# Side-chain mutations in a minibinder against a bacterial macro domain

A protein surface built mostly from loops poses an awkward chemical problem. Aromatic and aliphatic side chains lie among glycines and exposed peptide groups, so a partner must cover nonpolar surface while compensating any polar atoms that it shields from water. The site studied here, on a bacterial macro domain-containing protein, was of this kind, and its partner was a helical minibinder of 68 residues.

Target sequence: MDRVINKTKLSLLQGDITRQSTDAIVNAANSSLMGGGGVDGTIHRAGGPAILEECKQIVSRQGRLPTGEAVITTGGNLKARHVIHTVGPVWHGGQSGEPELLASAYRQSLRVTVANDLKSVSFPSLSTGAYGYPVGLAAAVALETVIDFLHQQESLEEVVFVLFDDATYQKYTQALEALLPETG

Starting binder sequence: DQEEIDDKMIEFKESLKSDFEGKEYKGEDEFKTEISNFAYKELKKGTKNYKEVLKKEYKKLFKKYILQ

This is the structural model for those sequences.
């Protein structure tokens, strides 16, 4: 499912983010940047040790990555040249600023993409795995944030959401149709 | 501390994954919101038997929102 916003193609796919050939892929990291399960583990395994070595250097210089922030590393052995690591919120029920922190994770990842002269980026569904953010709520925040960003810049050519399973894909499709109905 | 609370929140949610196993339930978002609010409050209070307390509330809310 695709939409064009400004000069950017926004796409929803079901698949494996580590196979993407966009300039960057976004990792659902934790604040330690030392790896984990889910998408994080898959990215580190597919990309090899260079990614973790750069993560260690970042933590050595600046400490833990705060929730809602993003940093960039090599893509190692991935097709993508870079990984953008971001930390989404752990879901506490919606009263601890989780929507704003999730939006910040998407926005900061896009800012890092543009700041590094990259033209394309692939996102997983942030915070909807072990962090427990309800998928329908997260999809709305993610898509609203990305769409708003894309209206305000023209350098990105492609933004892709790569969604692991069918249930998540359907929730994102429903949210995108609500935000940007097809003309017709 | 907050990191410890977040780890316990994650552990609790992982223990419940099998109940949803790829199915979509109409009340799922409401259930996840309410159980997460409850769990977070109990963990912030330092409730010693939180696993038992959360299990009881889980059953109540699952019946209310999922089983209807």
């Amino acid at each position: 499912m695709d939409r064009v916003i400004n000069k950017t193609k926004l796409s929803l796919l079901q698949g494996d983010i580590t196979r993407q050939s966009t300039d960057a892929i976004v990792n659902a990291a934790n604040s330690s940047l030392m790896g984990g399960g889910g998408v994080d583990g898959t990215i580190h395994r597919a990309g090899g040790p260079a990614i973790l070595e750069e993560c260690k250097q970042i933590v050595s210089r600046q400490g833990r990555l705060p929730t809602g922030e993003a940093v960039i590393t090599t893509g190692g052995n991935l097709k993508a040249r870079h990984v953008i690591h971001t930390v989404g919120p752990v879901w506490h029920g919606g009263q601890s600023g989780e929507p704003e922190l999730l939006a910040s994770a998407y926005r900061q990842s896009l800012r890092v993409t543009v700041a590094n002269d990259l033209k394309s980026v692939s996102f997983p569904s942030l915070s909807t795995g072990a962090y427990g953010y309800p998928v329908g709520l997260a999809a709305a925040v993610a898509l609203e944030t990305v769409i708003d960003f894309l209206h305000q810049q023209e350098s990105l050519e492609e933004v892709v959401f790569v969604l692991f399973d069918d249930a998540t894909y359907q929730k994102y499709t429903q949210a995108l149709e609500a935000l940007l109905p097809e003309t017709g | 501390d907050q990191e410890e609370i977040d780890d316990k929140m994650i552990e609790f949610k992982e223990s419940l994954k099998s109940d949803f196993e790829g199915k979509e339930y109409k009340g799922e978002d409401e259930f996840k919101t309410e159980i997460s609010n409850f769990a977070y409050k109990e963990l912030k209070k330092g409730t010693k038997n939180y696993k038992e307390v959360l299990k009881k509330e889980y059953k109540k809310l699952f019946k209310k929102y999922i089983l209807q």

All structures and binding effects described here, however plausible, were computed and not measured.

In the starting model, binder helices 1 and 2 lay against two target loops, V90 to S96 and T128 to P134, with salt bridges to target R64 and K171. Each candidate was made from, and compared with, the best design up to that point, called the reference. Mutations always refer to the binder.

## 1. E14Q+K32V+T33I

Binder E14, in helix 1, rested against target A130. In helix 2, K32 grazed target W91 and P134, while T33 lay against target W91 and G93. Applied together, the mutations yielded a tighter predicted binder, which became the reference.

I33 reached target L137, whereas Q14 only brushed A130 and V32 remained as marginal as the lysine. Binder S36 traded its contact with target H92 for a hydrogen bond to W91, and binder D29 drew back from P134. Pairing isoleucine with leucine plausibly buried nonpolar surface, but no single mutation could be credited.

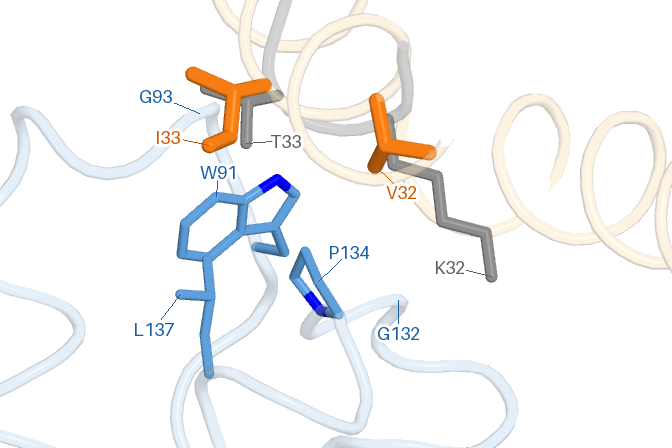
T33I and K32V near target W91, G93, P134 and L137, with old side chains in gray, new ones in orange and target residues in blue. Here and below, any dashes link polar atoms that lie close in one sampled model; a bond that most other predictions lack is treated as absent in the text.

## 2. S36Y

Binder S36, in helix 2, formed a hydrogen bond with target W91. The S36Y variant was expected to bind far more weakly than the reference and was discarded.

It could not be placed reliably on the target. Tyrosine retains a hydroxyl but holds it at the far end of a ring, so it probably could neither reproduce the serine's bond nor fit the same space.

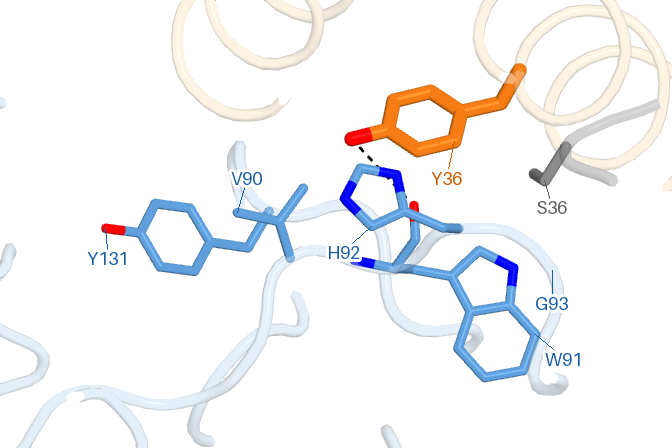
S36Y beside target V90, W91, H92, G93 and Y131.

## 3. M9E

Binder M9, in helix 1, leaned on target H92. With M9E, predicted affinity fell sharply, and methionine was kept.

No dependable complex emerged. A flexible, nonpolar methionine can mould itself to an imidazole ring, whereas a carboxylate is costly to strip of water and might also have been repelled by binder D6, one turn away.

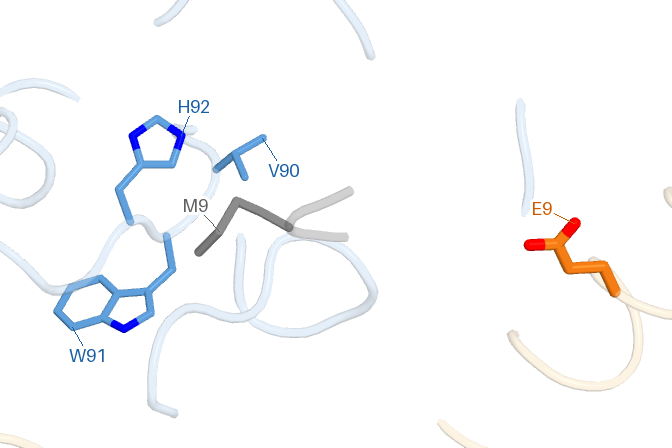
M9E near target V90, W91 and H92, with the variant laid onto the earlier design's pose.

## 4. I33K

Binder I33 sat against target L137. The binder with I33K was predicted to bind much less avidly than the reference, which stood.

Its position on the target was uncertain. Both threonine and isoleucine had been accommodated here, suggesting that a compact, uncharged residue suited the space by target W91 and L137 better than a long, charged one.

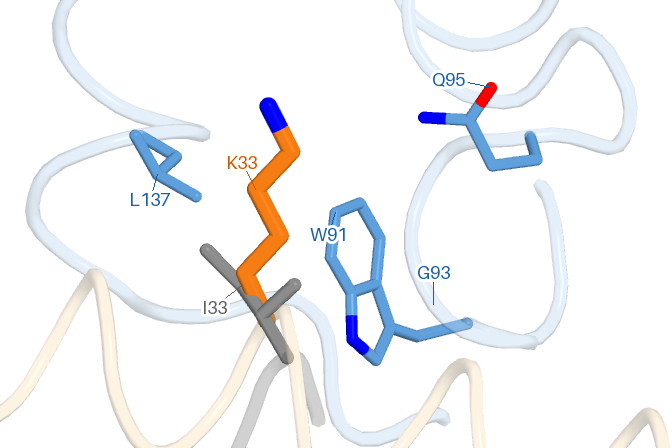
I33K among target W91, G93, Q95 and L137.

## 5. Q14K+E24A+D29N

Binder Q14 and D29 made glancing contact with target A130 and P134, respectively, and the binder loop residue E24 formed a salt bridge with target K171. Relative to the reference, the combination greatly lowered predicted affinity and was dropped.

The model gave no trustworthy arrangement. Every mutation made the binder more positive, and E24A removed the partner of K171. Electrostatics may therefore have contributed, although the individual effects were inseparable.

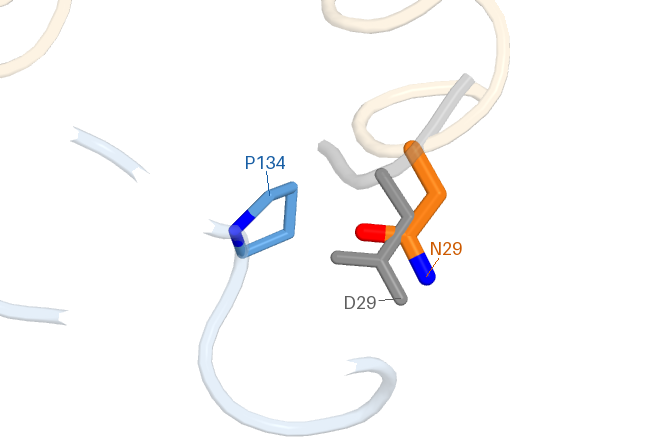
D29N next to target P134.

## 6. Q2I

Binder Q2, at the start of helix 1, only skimmed target H92. Q2I yielded a looser predicted binder and was not retained.

I2 had no persistent contact with the target. Binder K13 and I33 settled against target W91, but binder N37 lost its hydrogen bond to the backbone of target G93. That loss might have mattered, though the contacts did not explain how so distant a mutation caused it.

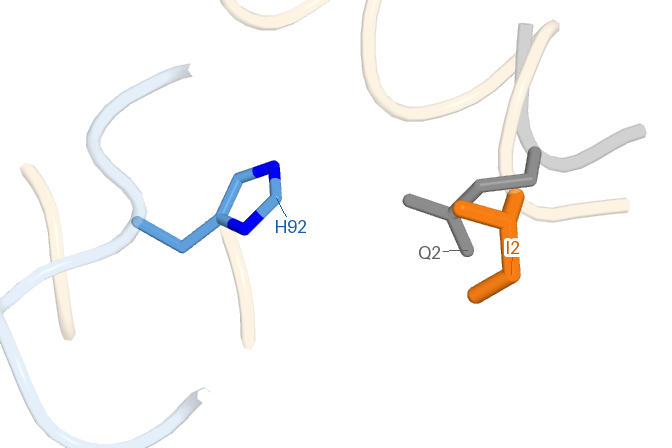
Q2I near target H92.

## 7. E3G+E24R+N37A

Binder E3 and E24 formed salt bridges with target R64 and K171. N37, in helix 2, lay against target G93 and hydrogen-bonded to its backbone. The triple variant was expected to bind more weakly, leaving the reference in place.

The binder adopted a different pose, in which G3 and R24 made no lasting contact and A37 met target A178 and L179. Removing several polar anchors at once probably left too little to specify the original orientation.

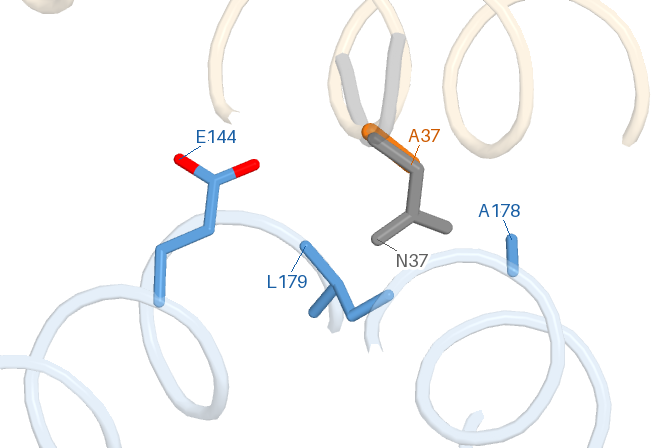
N37A near target E144, A178 and L179, with the old binder laid onto the new pose.

## 8. L54F

Binder L54, in helix 3, had no sustained contact with the target. When the binder carried L54F, its predicted affinity rose, and this candidate became the reference.

F54 also stayed clear of the target, so the contacts offered no explanation. A larger hydrophobic residue might have steadied the binder's own helices, but that remained conjecture.

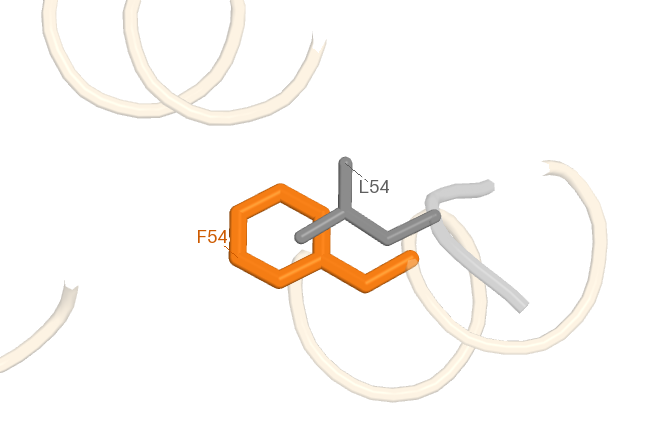
L54F, with no target residue close enough to be drawn.

## 9. Y40Q

Binder Y40, in helix 2, rested on target H92. The Y40Q binder was predicted to bind far less avidly than the reference and was set aside.

No well-defined binding mode was found. Glutamine offers polar groups but lacks a broad aromatic face, which was probably what suited tyrosine to the histidine ring.

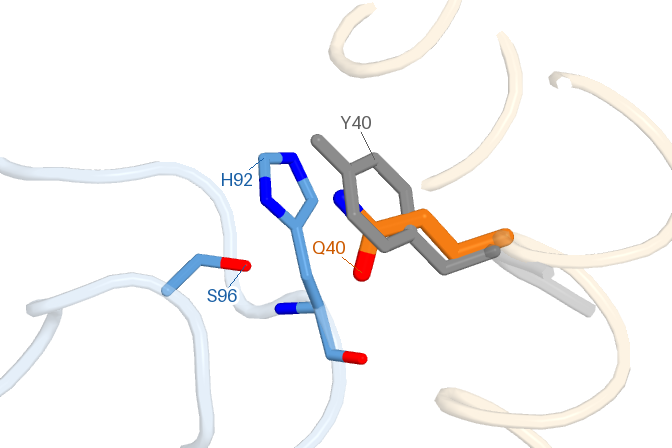
Y40Q near target H92 and S96, with the variant laid onto the earlier design's pose.

## 10. D6I

Binder D6, in helix 1, touched target V90 and hydrogen-bonded to target H92. Against the reference, D6I lowered predicted affinity steeply, so aspartate stayed.

The variant lacked a reliable pose. Isoleucine would seem a natural neighbour for valine, but its side chain cannot hydrogen-bond to histidine, and the polar interaction was probably the more valuable one.

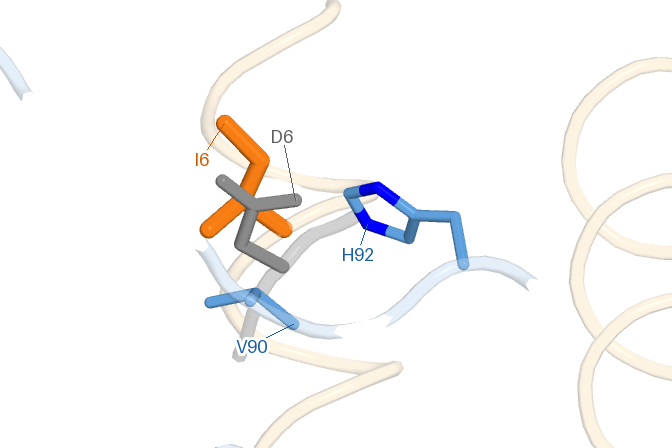
D6I beside target V90 and H92.

## 11. I33T+N37K+Y40F

In the reference, binder I33 lightly touched target W91, G93 and L137, N37 contacted G93 and bonded to its backbone, and Y40 lay on H92. These mutations yielded a much looser predicted binder, which was not pursued.

The pose shifted. T33 met W91 and F40 stayed on H92, while K37 touched G93 without the hydrogen bond, and binder I10 lost contact with target A130. Keeping a ring at position 40 was thus insufficient. The missing asparagine bond was one possible cause, confounded with the other changes.

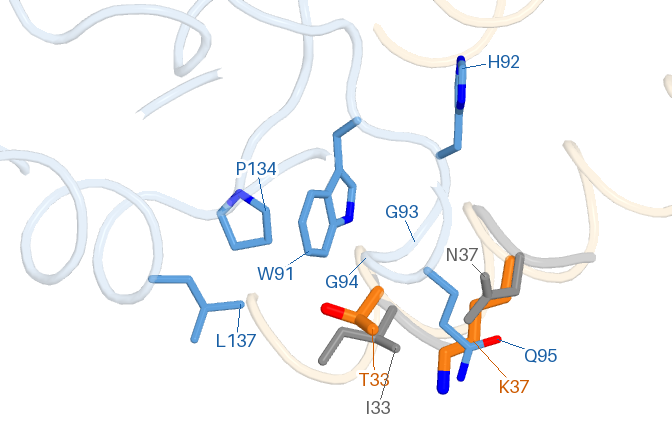
N37K and I33T near target W91, H92, G93, G94 and L137.

## 12. D6Y+N37S+Y40L

Binder D6 contacted target V90 and bonded to H92, Y40 also touched H92, and N37 bonded to the G93 backbone. This variant was expected to bind far more weakly than the reference and was abandoned.

Its placement remained unresolved. A carboxylate, an amide and a ring had all been removed from around one target loop, and any of these losses could have been responsible.

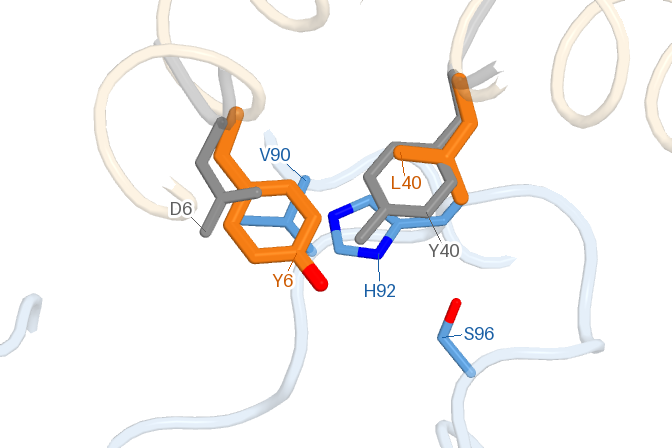
D6Y and Y40L near target V90, H92 and S96, with the variant laid onto the earlier design's pose.

## 13. D6T+M9R+I33T

Binder D6 and M9 both engaged target H92, with D6 also touching V90, while I33 skirted target W91, G93 and L137. With these mutations, predicted affinity fell a long way, and the reference was unchanged.

No credible pose was obtained. Threonine at 33 had been compatible with the starting complex, so suspicion fell mainly on losing the carboxylate and adding a bulky cation beside H92, though neither was isolated here.

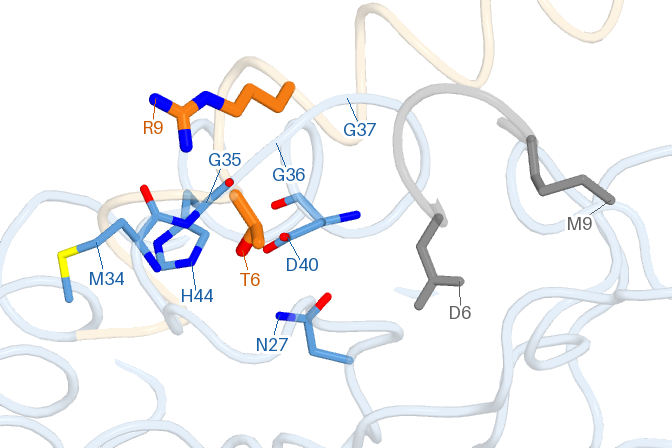
M9R and D6T with target residues including N27, M34, D40 and H44, the variant being laid onto the earlier design's pose.

## 14. E3K

Binder E3, in helix 1, was paired with target R64 in a salt bridge. The E3K binder was predicted to bind less avidly than the reference and was not kept.

K3 made only slight contact with R64. Charge reversal presumably turned attraction into repulsion. The penalty was smaller than those for single mutations at the residues clasping H92, consistent with a supporting role for this bridge.

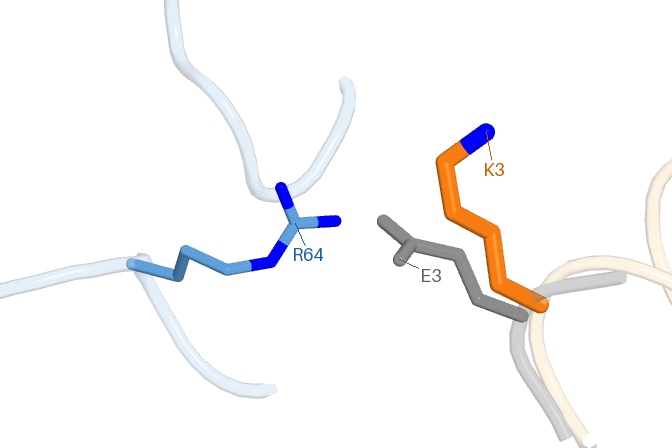
E3K opposite target R64.

## 15. D6S

Binder D6 lay against target V90 and formed a hydrogen bond to H92. D6S markedly lowered predicted affinity from the reference baseline and was rejected.

The binder could not be positioned with confidence. Serine can form hydrogen bonds, but it is shorter than aspartate and uncharged. Taken with D6I, this suggested a need for the carboxylate's reach or charge, beyond mere polarity.

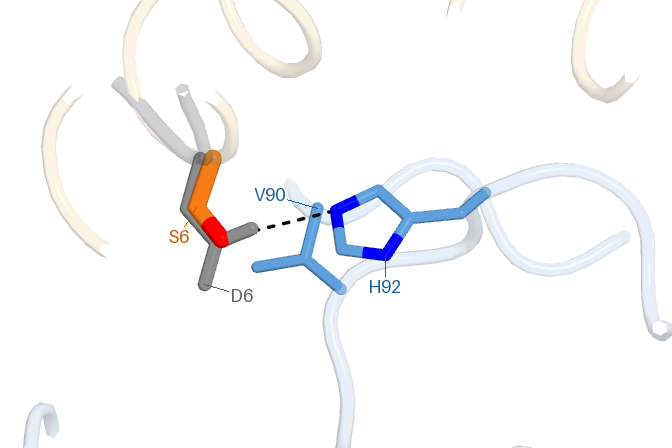
D6S beside target V90 and H92.

## 16. V32W

Binder V32, in helix 2, lay just within reach of target W91 and P134. V32W yielded a looser predicted binder, so valine remained.

The backbone of W32 formed a hydrogen bond to W91, and binder I33 closed against the same residue. These added contacts did not account for the decline, although accommodating the rigid indole may have carried a cost.

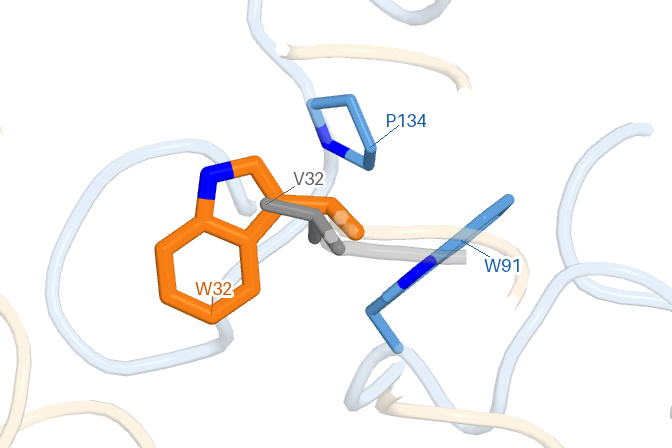
V32W near target W91 and P134.

## 17. K13N

Binder K13, in helix 1, hydrogen-bonded to the backbone of target W91 and lay against W91 and G132. The K13N variant was expected to bind far more tightly and replaced the reference.

N13 kept the W91 backbone bond and the G132 contact, and it also bonded to the backbone of target Y131. Binder Q14 settled onto target A130, I33 onto W91, and K17 gained a hydrogen bond to the backbone of target T128. A short amide that both donates and accepts hydrogen bonds probably bridged the two loops better than lysine and let neighbouring residues approach.

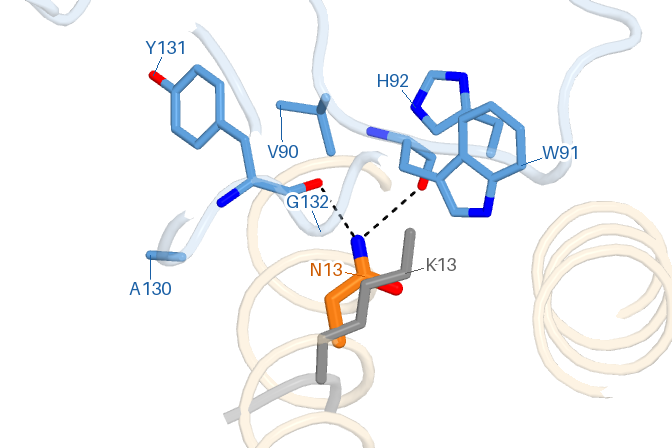
K13N among target V90, W91, H92, A130, Y131 and G132.

## The resulting design and what the site favored

The best design overall carried K13N+E14Q+K32V+T33I+L54F. It had a confidently modelled interface and was predicted to bind far more tightly than the starting binder.

Final binder sequence: DQEEIDDKMIEFNQSLKSDFEGKEYKGEDEFVIEISNFAYKELKKGTKNYKEVFKKEYKKLFKKYILQ

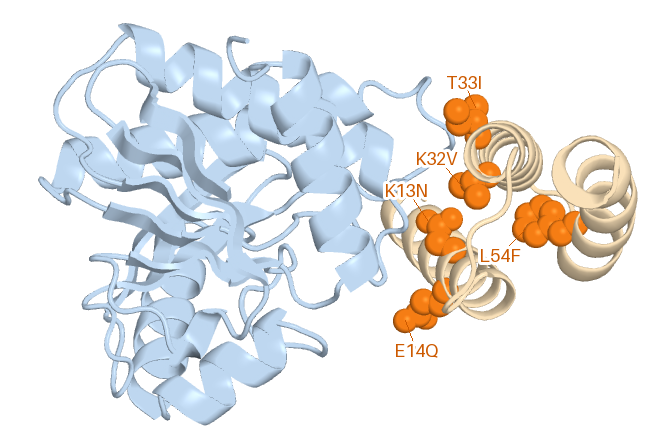
The whole final complex, with the target in pale blue, the binder in pale orange and side chains that differ from the start as orange spheres.

The predictions favored surrounding target H92 with complementary binder side chains: a carboxylate at 6, a flexible nonpolar residue at 9 and an aromatic ring at 40. They also favored compact polar residues along the loops, namely asparagine at 13 for the target W91 and Y131 backbones, serine at 36 for W91 and, on evidence from combined mutations only, asparagine at 37 for the G93 backbone.

Binder I10, never varied, covered target V90, A130 and Y131, and I33 covered W91 and L137. An acid at binder position 3 suited target R64, while phenylalanine at 54 was preferred despite lying outside the interface. The models argued against glutamate at 9, lysine at 3 or 33, large aromatics at 32 or 36, isoleucine at 2, and giving up either the carboxylate at 6 or the ring at 40.